Fitting a nanobody to a DUF4329 domain

How does a binder cover a surface where aromatic and aliphatic side chains lie among amides and acids? It has to shield the greasy parts from water without leaving polar groups buried and unpaired. That is the problem posed by this site on the DUF4329 domain-containing protein from Cystobacterineae. Every structure and binding effect described here is a model's prediction, and none is an experimental measurement.

The target: MVGPFDSLMTLAPELCTVVKELPGATAGNTREGQEYCGVIYQRNFESAFYASHPSTLSHPLPMPGGRKSCRPPEFVSDPDAQTVNIYADFHSHPAITGFSPEDLQLRTQRYYFRMMFNPVCEIRLYDFQGRTVFILEGGQFVPVKRITDDLRGE

The starting nanobody (VHH): EVQVVESGGGLVQPGGSLRLSCAASGFASGTKVIVMAWYRQAPGNQHERVAIIADDGNINYRDSVKGRFTISRDNAKNTGYLQMNSLKSEDTAVYYCATSTSYLSLLNNPFDYWGQGTQVTVSS

Here is the predicted structure of the unmutated complex.
Amino acid sequence: MVGPFDSLMTLAPELCTVVKELPGATAGNTREGQEYCGVIYQRNFESAFYASHPSTLSHPLPMPGGRKSCRPPEFVSDPDAQTVNIYADFHSHPAITGFSPEDLQLRTQRYYFRMMFNPVCEIRLYDFQGRTVFILEGGQFVPVKRITDDLRGE
Amino acid sequence: EVQVVESGGGLVQPGGSLRLSCAASGFASGTKVIVMAWYRQAPGNQHERVAIIADDGNINYRDSVKGRFTISRDNAKNTGYLQMNSLKSEDTAVYYCATSTSYLSLLNNPFDYWGQGTQVTVSS
């Protein structure tokens, strides 16, 4: 795991630095690149944030354009805590890109956010309930885009 | 416009109890308080988060108050509460209610709306 951190704003750049050193993480294309993913959580009754160990779990089904998606774990084992509260998932892109349309599709989530970053450590965060994309600039998440999506369940 | 007003502070002896209230109002139609938190600041110290609660019931406490303080909220009234039991002299501070219309504050992004504070003094 990566942590502890006082906030996501301090966690995210450090997590990106860690992931950049992993095989294929900065290859610049989907053929040679590798996505890494995990979750962001707190230990129960603590205020510090952690990221789970970056994983290469891929979607078992073909994705459009040959892209492999990374599936974040549904459960985190932390040797220093019996239970954890998961707040977000994260995944890396091996190319300098932002969220794909699939990244932003509405899903039933047990947590609040999806984070992504790319090889230059541009950090983006999607708020599932507010349907808003943020970027990390100057140590703060700044809103840049609201997602309207007719695919919400009615 | 948006107002956040704390109440319930006062002077209490060690071991005593206080209940703080936070009333939030003036939000635009269709918006609501998503996250409420209590912060405190003693003279000469940095402010620190004491407790936080989201509208879905997600709660977190500072270690030093866990088991003594209880945060709660009434979503219909945009009102939050901090029940403080077994008070110690170290709990003496101005207590501030902070509110946000976004879950970002659960990740320690700054809160948008703050009250003026209410003084809590624990002294024998």

Numbering runs sequentially along each chain and follows no antibody scheme. At the start, the binder's CDR2 loop hydrogen-bonds to target Gln42, Glu46 and Tyr112, while its CDR3 loop lies across a patch that includes target Leu8, Phe49, Tyr87 and Phe113. Each design makes one substitution in the template, meaning the best design so far, and is judged against it.

What happens if we change binder asparagine 108 to histidine, in CDR3?

Result: The design ranks lower. Asn108 hydrogen-bonds to the backbone of target Asp6 and rests against Ser7. Histidine exchanges both for contact with target Phe49, which is apparently a poor trade.

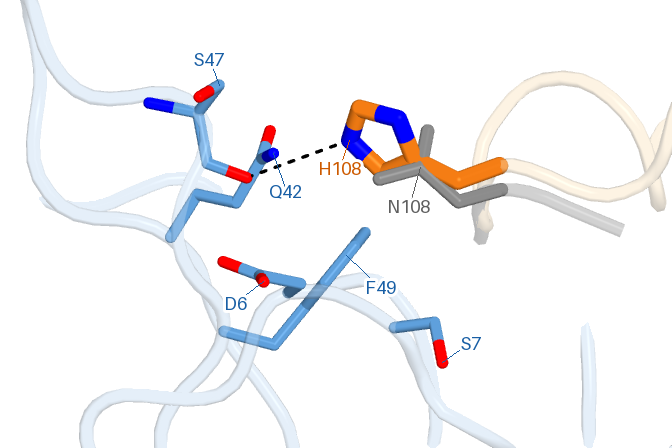
Asparagine 108 (gray) to histidine (orange), with target residues including Asp6, Ser7 and Phe49 in blue. Here and below, any dashes link polar atoms that lie close in one sampled model; the text goes by what most predictions agree on, which may be fewer bonds.

What about leucine 106 to phenylalanine, in the same loop?

Result: It comes out far behind in the prediction. Leu106 lies against target Tyr87 and Tyr112. The variant cannot be placed reliably on the target, so we can only suspect that a rigid ring is too bulky beside those tyrosines.

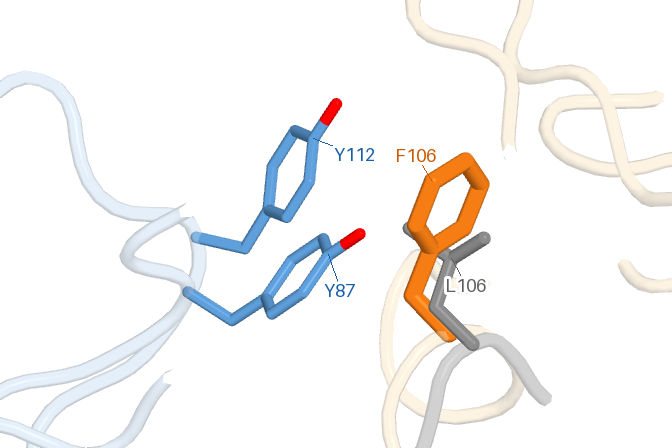
Leucine 106 to phenylalanine, with target Tyr87 and Tyr112.

Over in CDR1, what do you expect from threonine 31 to isoleucine?

Result: The substitution is predicted to be harmless, with no real gain, and the template stays. Neither side chain keeps up a contact with the target, which probably explains the indifference.

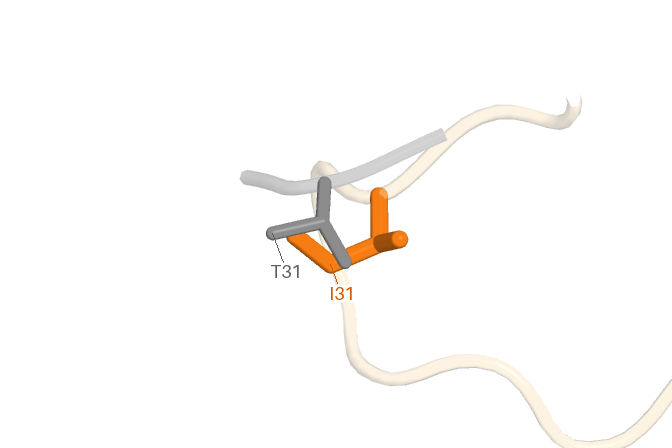
Threonine 31 to isoleucine, with no target residue near enough to draw.

Back in CDR3, how does leucine 104 to methionine fare?

Result: It outperforms the template in silico by a wide margin and is carried forward. Leucine touches target Phe113 and Phe134, and the longer, more flexible methionine also reaches Leu125, Asp127 and Phe141. CDR2 shifts too: binder Ile59 meets target Phe45, binder Tyr61 forms a backbone hydrogen bond with that residue, and binder Asn60 settles against target Glu46. Meanwhile binder Lys66 and Asn108 leave target Phe45 and Ser7, respectively. The benefit may therefore reflect the overall fit as well as the added reach.

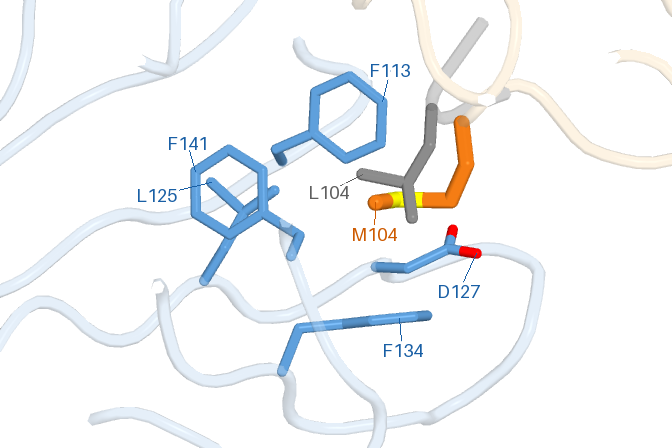
Leucine 104 to methionine, with target Phe113, Leu125, Asp127, Phe134 and Phe141.

What if we remove a hydroxyl next door, changing tyrosine 103 to phenylalanine?

Result: This is expected to be a much weaker binder. Tyr103 contacts target Tyr112, Phe113 and Gln129. Phenylalanine loses Phe113, and CDR2 gives up packing against target Tyr87, Phe45 and Glu46, although binder Lys66 returns to Phe45. The hydroxyl shows no hydrogen bond to the target, so it may help indirectly by positioning the ring.

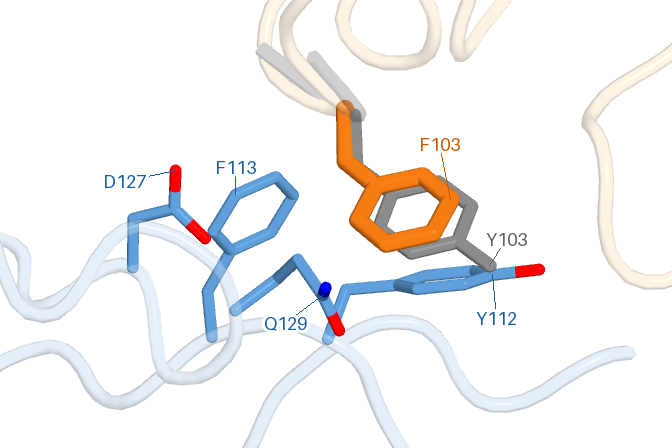
Tyrosine 103 to phenylalanine, with target Tyr112, Phe113 and Gln129.

How about serine 102 to asparagine, also in CDR3?

Result: The design ranks far lower. Serine only brushes target Asp127 and Gln129, and asparagine brushes Asp127 alone. Farther away, binder Tyr61 loses its backbone hydrogen bond and its packing with target Phe45. Perhaps the larger side chain alters how the whole binder sits.

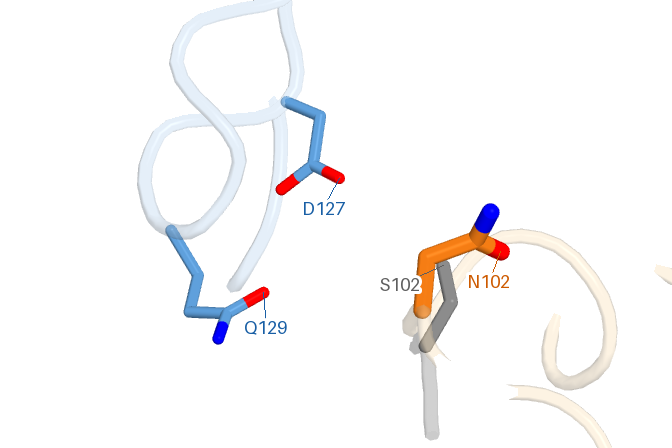
Serine 102 to asparagine, with target Asp127 and Gln129.

Suppose we change CDR3 leucine 107 to phenylalanine. What does the ring do?

Result: It is predicted to be very harmful. In this template Leu107 nestles against target Leu8, Phe49 and Phe113. Phenylalanine keeps these and adds Tyr87, but the backbone hydrogen bond between binder Tyr61 and target Phe45 disappears. A ring can touch more neighbors and still, it seems, fit less well.

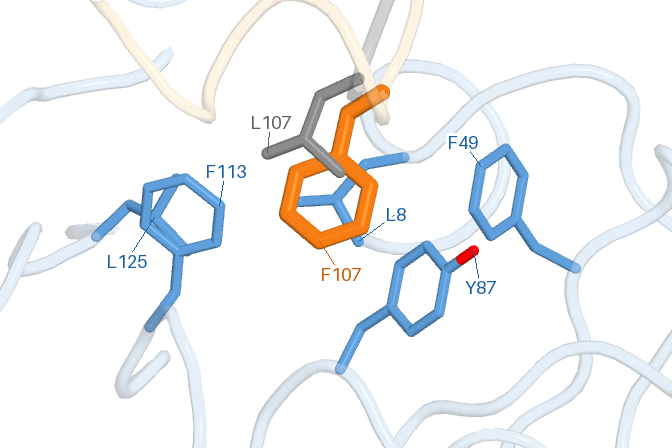
Leucine 107 to phenylalanine, with target Leu8, Phe49, Tyr87 and Phe113.

What does a positive charge bring, in asparagine 108 to arginine?

Result: The design underperforms badly in silico. The hydrogen bond to the backbone of target Asp6 is gone, and arginine merely grazes Asp6, Ser7 and Phe49. CDR2 also loses contacts with target Phe45 and Glu46. Histidine sacrifices the same hydrogen bond, which suggests that the short amide suits this position.

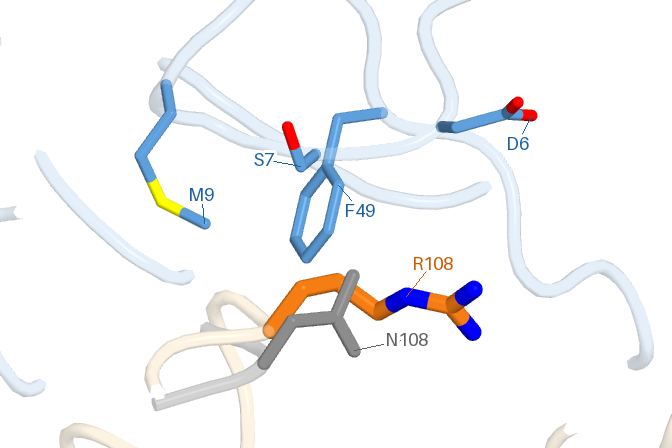
Asparagine 108 to arginine, with target Asp6, Ser7, Met9 and Phe49.

And a negative charge, in tyrosine 103 to aspartate?

Result: This design comes out far behind in the prediction, with no dependable bound arrangement to inspect. A short carboxylate is costly to take out of water, and it presumably cannot replace the ring against target Tyr112, Phe113 and Gln129.

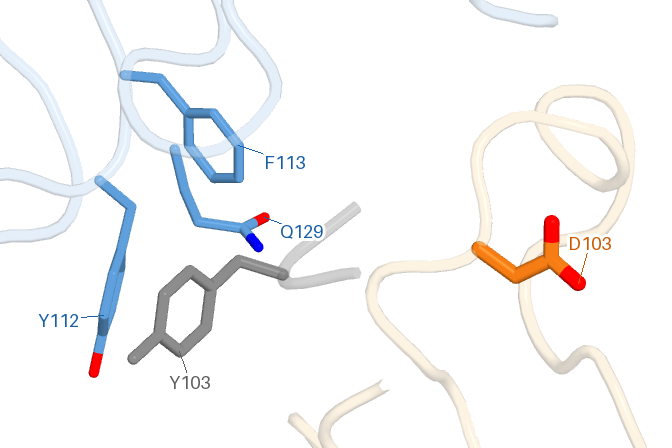
Tyrosine 103 to aspartate, laid onto the template's pose, with target Tyr112, Phe113 and Gln129.

Turning to CDR2, where would you place asparagine 60 to isoleucine?

Result: It ranks lower than the template. Asn60 hydrogen-bonds to target Gln42, Tyr87 and the backbone of Glu46, while lying along Phe45, Glu46 and Ser47. Isoleucine retains only the Ser47 contact, and binder Asn108 loses its bond to target Asp6. The likely trouble is that a hydrocarbon side chain cannot satisfy these polar partners.

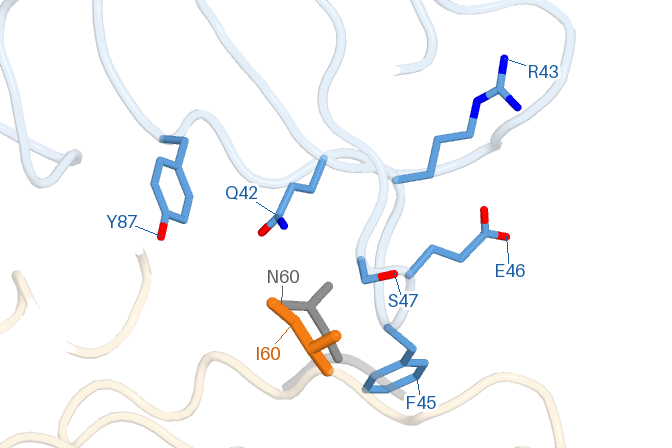
Asparagine 60 to isoleucine, with target Gln42, Phe45, Glu46, Ser47 and Tyr87.

One residue earlier, does isoleucine 59 to leucine make a difference?

Result: The substitution is predicted to be helpful, and Leu59 joins Met104 in the template. Both isomers lean on target Phe45, and binder Asn60 actually loses its hydrogen bonds to target Tyr87 and the Glu46 backbone. Moving the side chain's branch may ease the fit, but the contacts do not explain the gain.

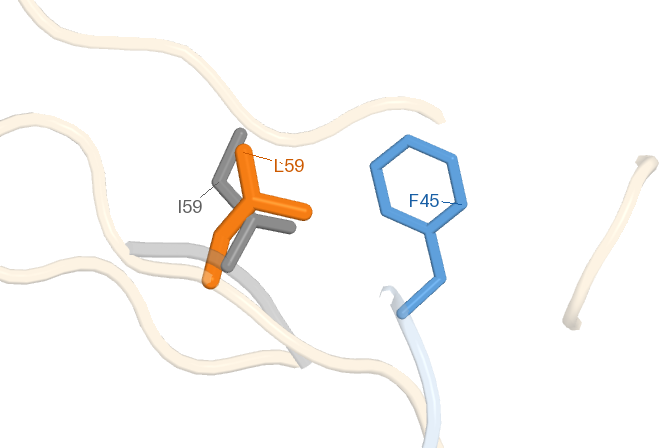
Isoleucine 59 to leucine, with target Phe45.

What comes of an unbranched chain in CDR3, with leucine 107 to methionine?

Result: The design is expected to be a weaker binder. Methionine keeps leucine's contacts with target Leu8, Phe49 and Phe113 and adds Tyr87, just as phenylalanine does. No lost contact accounts for the decline, though holding a flexible chain still may carry a cost.

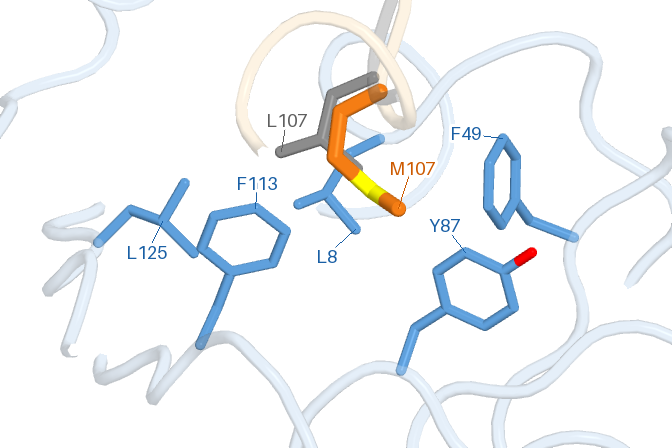
Leucine 107 to methionine, with target Leu8, Phe49, Tyr87 and Phe113.

How does tyrosine 103 to arginine compare with the template?

Result: It ranks far lower. Like tyrosine, arginine contacts target Tyr112, Phe113 and Gln129, and it even adds a hydrogen bond to Gln129. However, binder Asn58 parts from target Asn85, and binder Met104 from target Asp127. Those losses, or the cost of partly burying a charge, may outweigh the new bond.

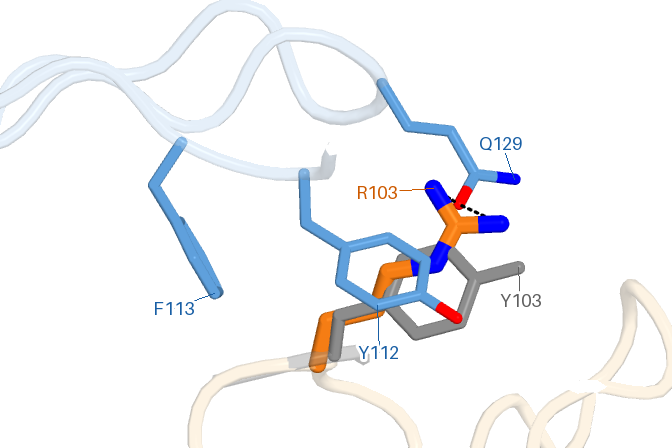
Tyrosine 103 to arginine, with target Tyr112, Phe113 and Gln129.

What if we keep the size and move the branch, changing leucine 107 to isoleucine?

Result: This design comes out ahead in the prediction and becomes the template. Isoleucine holds on to target Leu8, Phe49 and Phe113 and adds Tyr87 and Phe141. Phenylalanine and methionine reach Tyr87 as well, so that contact alone is not enough. The more plausible advantage is a compact shape that also meets Phe141.

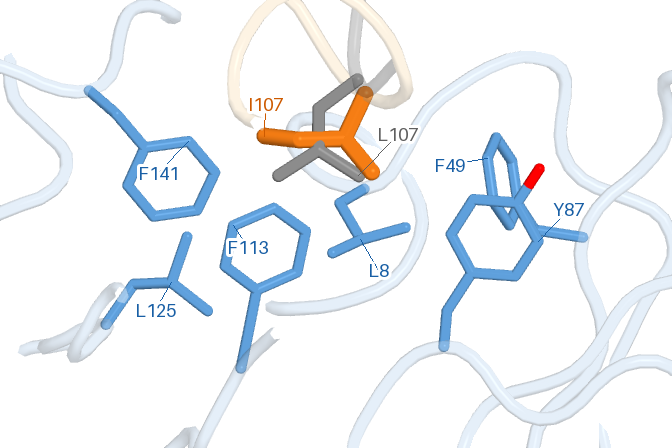
Leucine 107 to isoleucine, with target Leu8, Phe49, Tyr87, Phe113 and Phe141.

What would you predict for serine 102 to methionine?

Result: It underperforms heavily in silico. Serine makes only glancing contact with target Asp127 and Gln129, yet with methionine the binder finds no reliable placement. A long, greasy chain may be hard to accommodate at this polar edge.

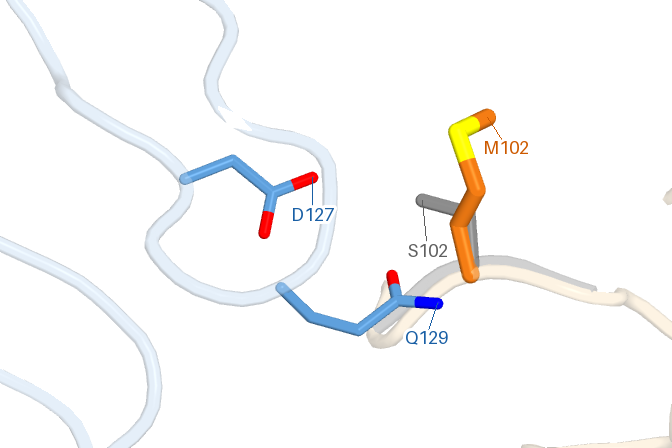
Serine 102 to methionine, with target Asp127 and Gln129.

And if the change is serine 102 to arginine?

Result: The substitution is predicted to be strongly harmful. You might imagine a salt bridge to target Asp127, which serine just skims, but no trustworthy complex emerges. Amide, hydrophobic and charged replacements all rank far lower here, pointing to size as the probable common cause.

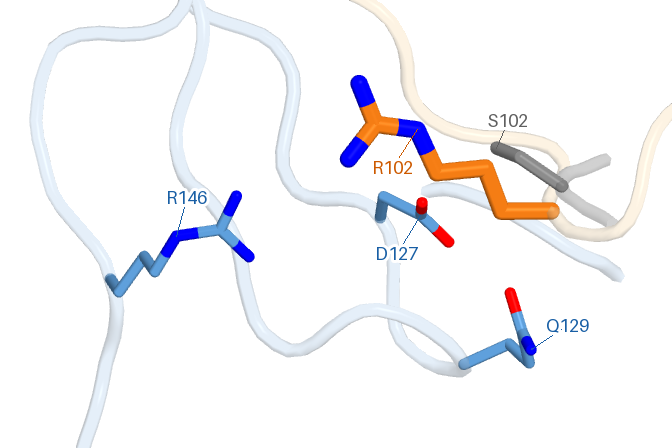
Serine 102 to arginine, with target Asp127, Gln129 and Arg146.

What happens if we reverse an earlier substitution, changing methionine 104 to leucine?

Result: The design ranks about level, and the template keeps Met104. Leucine retains target Phe113 and Phe134 but gives up Leu125 and Asp127. The backbones of binder Thr101 and Tyr103 gain hydrogen bonds to target Gln129, while Tyr103 slips off target Phe113. These bonds may compensate. Also, binder Ile107 now covers target Phe141, which Met104 no longer touches, so methionine may have less to offer than before. The value of a substitution can depend on the rest of the binder.

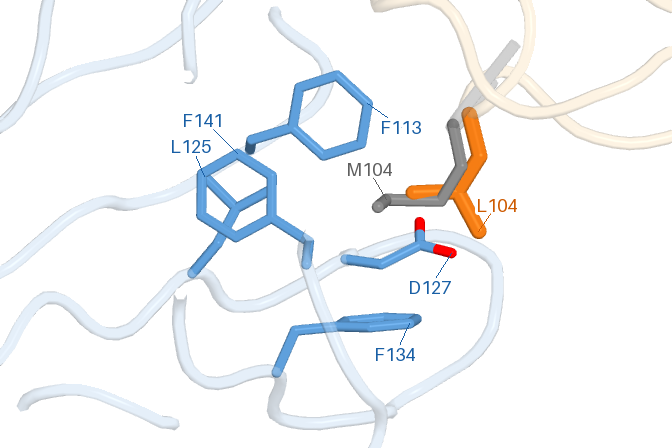
Methionine 104 to leucine, with target Phe113, Leu125, Asp127, Phe134 and Phe141.

The best design overall combines isoleucine 59 to leucine, leucine 104 to methionine and leucine 107 to isoleucine. It ranks far higher than the start, and its interface is predicted with confidence.

Its sequence: EVQVVESGGGLVQPGGSLRLSCAASGFASGTKVIVMAWYRQAPGNQHERVAIIADDGNLNYRDSVKGRFTISRDNAKNTGYLQMNSLKSEDTAVYYCATSTSYMSLINNPFDYWGQGTQVTVSS

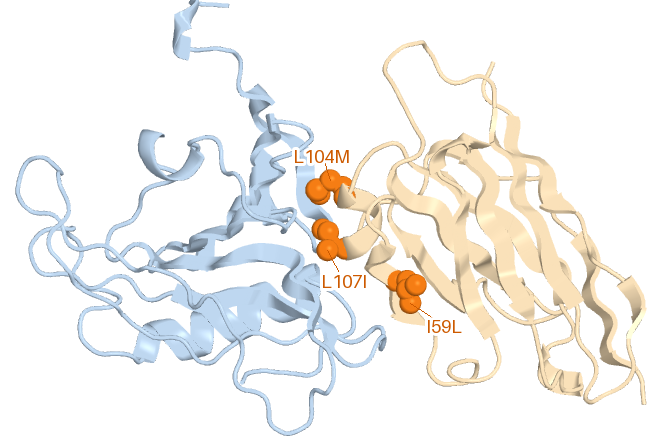
The final complex, with the target in pale blue, the binder in pale orange and the side chains that differ from the start as orange spheres.

So what does this target want from a binder? In CDR3, the predictions favor closely fitted hydrophobic side chains: Ile107 among target Leu8, Phe49, Tyr87, Phe113 and Phe141, Leu106 against target Tyr87 and Tyr112, and Met104 over target Phe113 and Phe134. Leucine serves about as well at 104 once Leu59 and Ile107 are present. Binder position 103 does best as tyrosine, hydroxyl included, and 102 as a small serine. Asparagine is preferred at 108, although it is not among the main contacts of the final interface.

In CDR2, the predictions favor Leu59 against target Phe45, with polar groups around it. Binder Asp56 and Asn58 hydrogen-bond to target Tyr112, binder Asn60 to target Gln42, and the backbone of binder Tyr61 to that of target Phe45, while the binder's framework Lys66 forms a salt bridge with target Glu46. Of these polar positions, only 60 is tested by substitution.

The changes to avoid, by these predictions, are phenylalanine at binder position 103, 106 or 107, methionine at 107, a charge at 103, histidine or arginine at 108, extra bulk at 102, and a hydrocarbon in place of the amide at 60.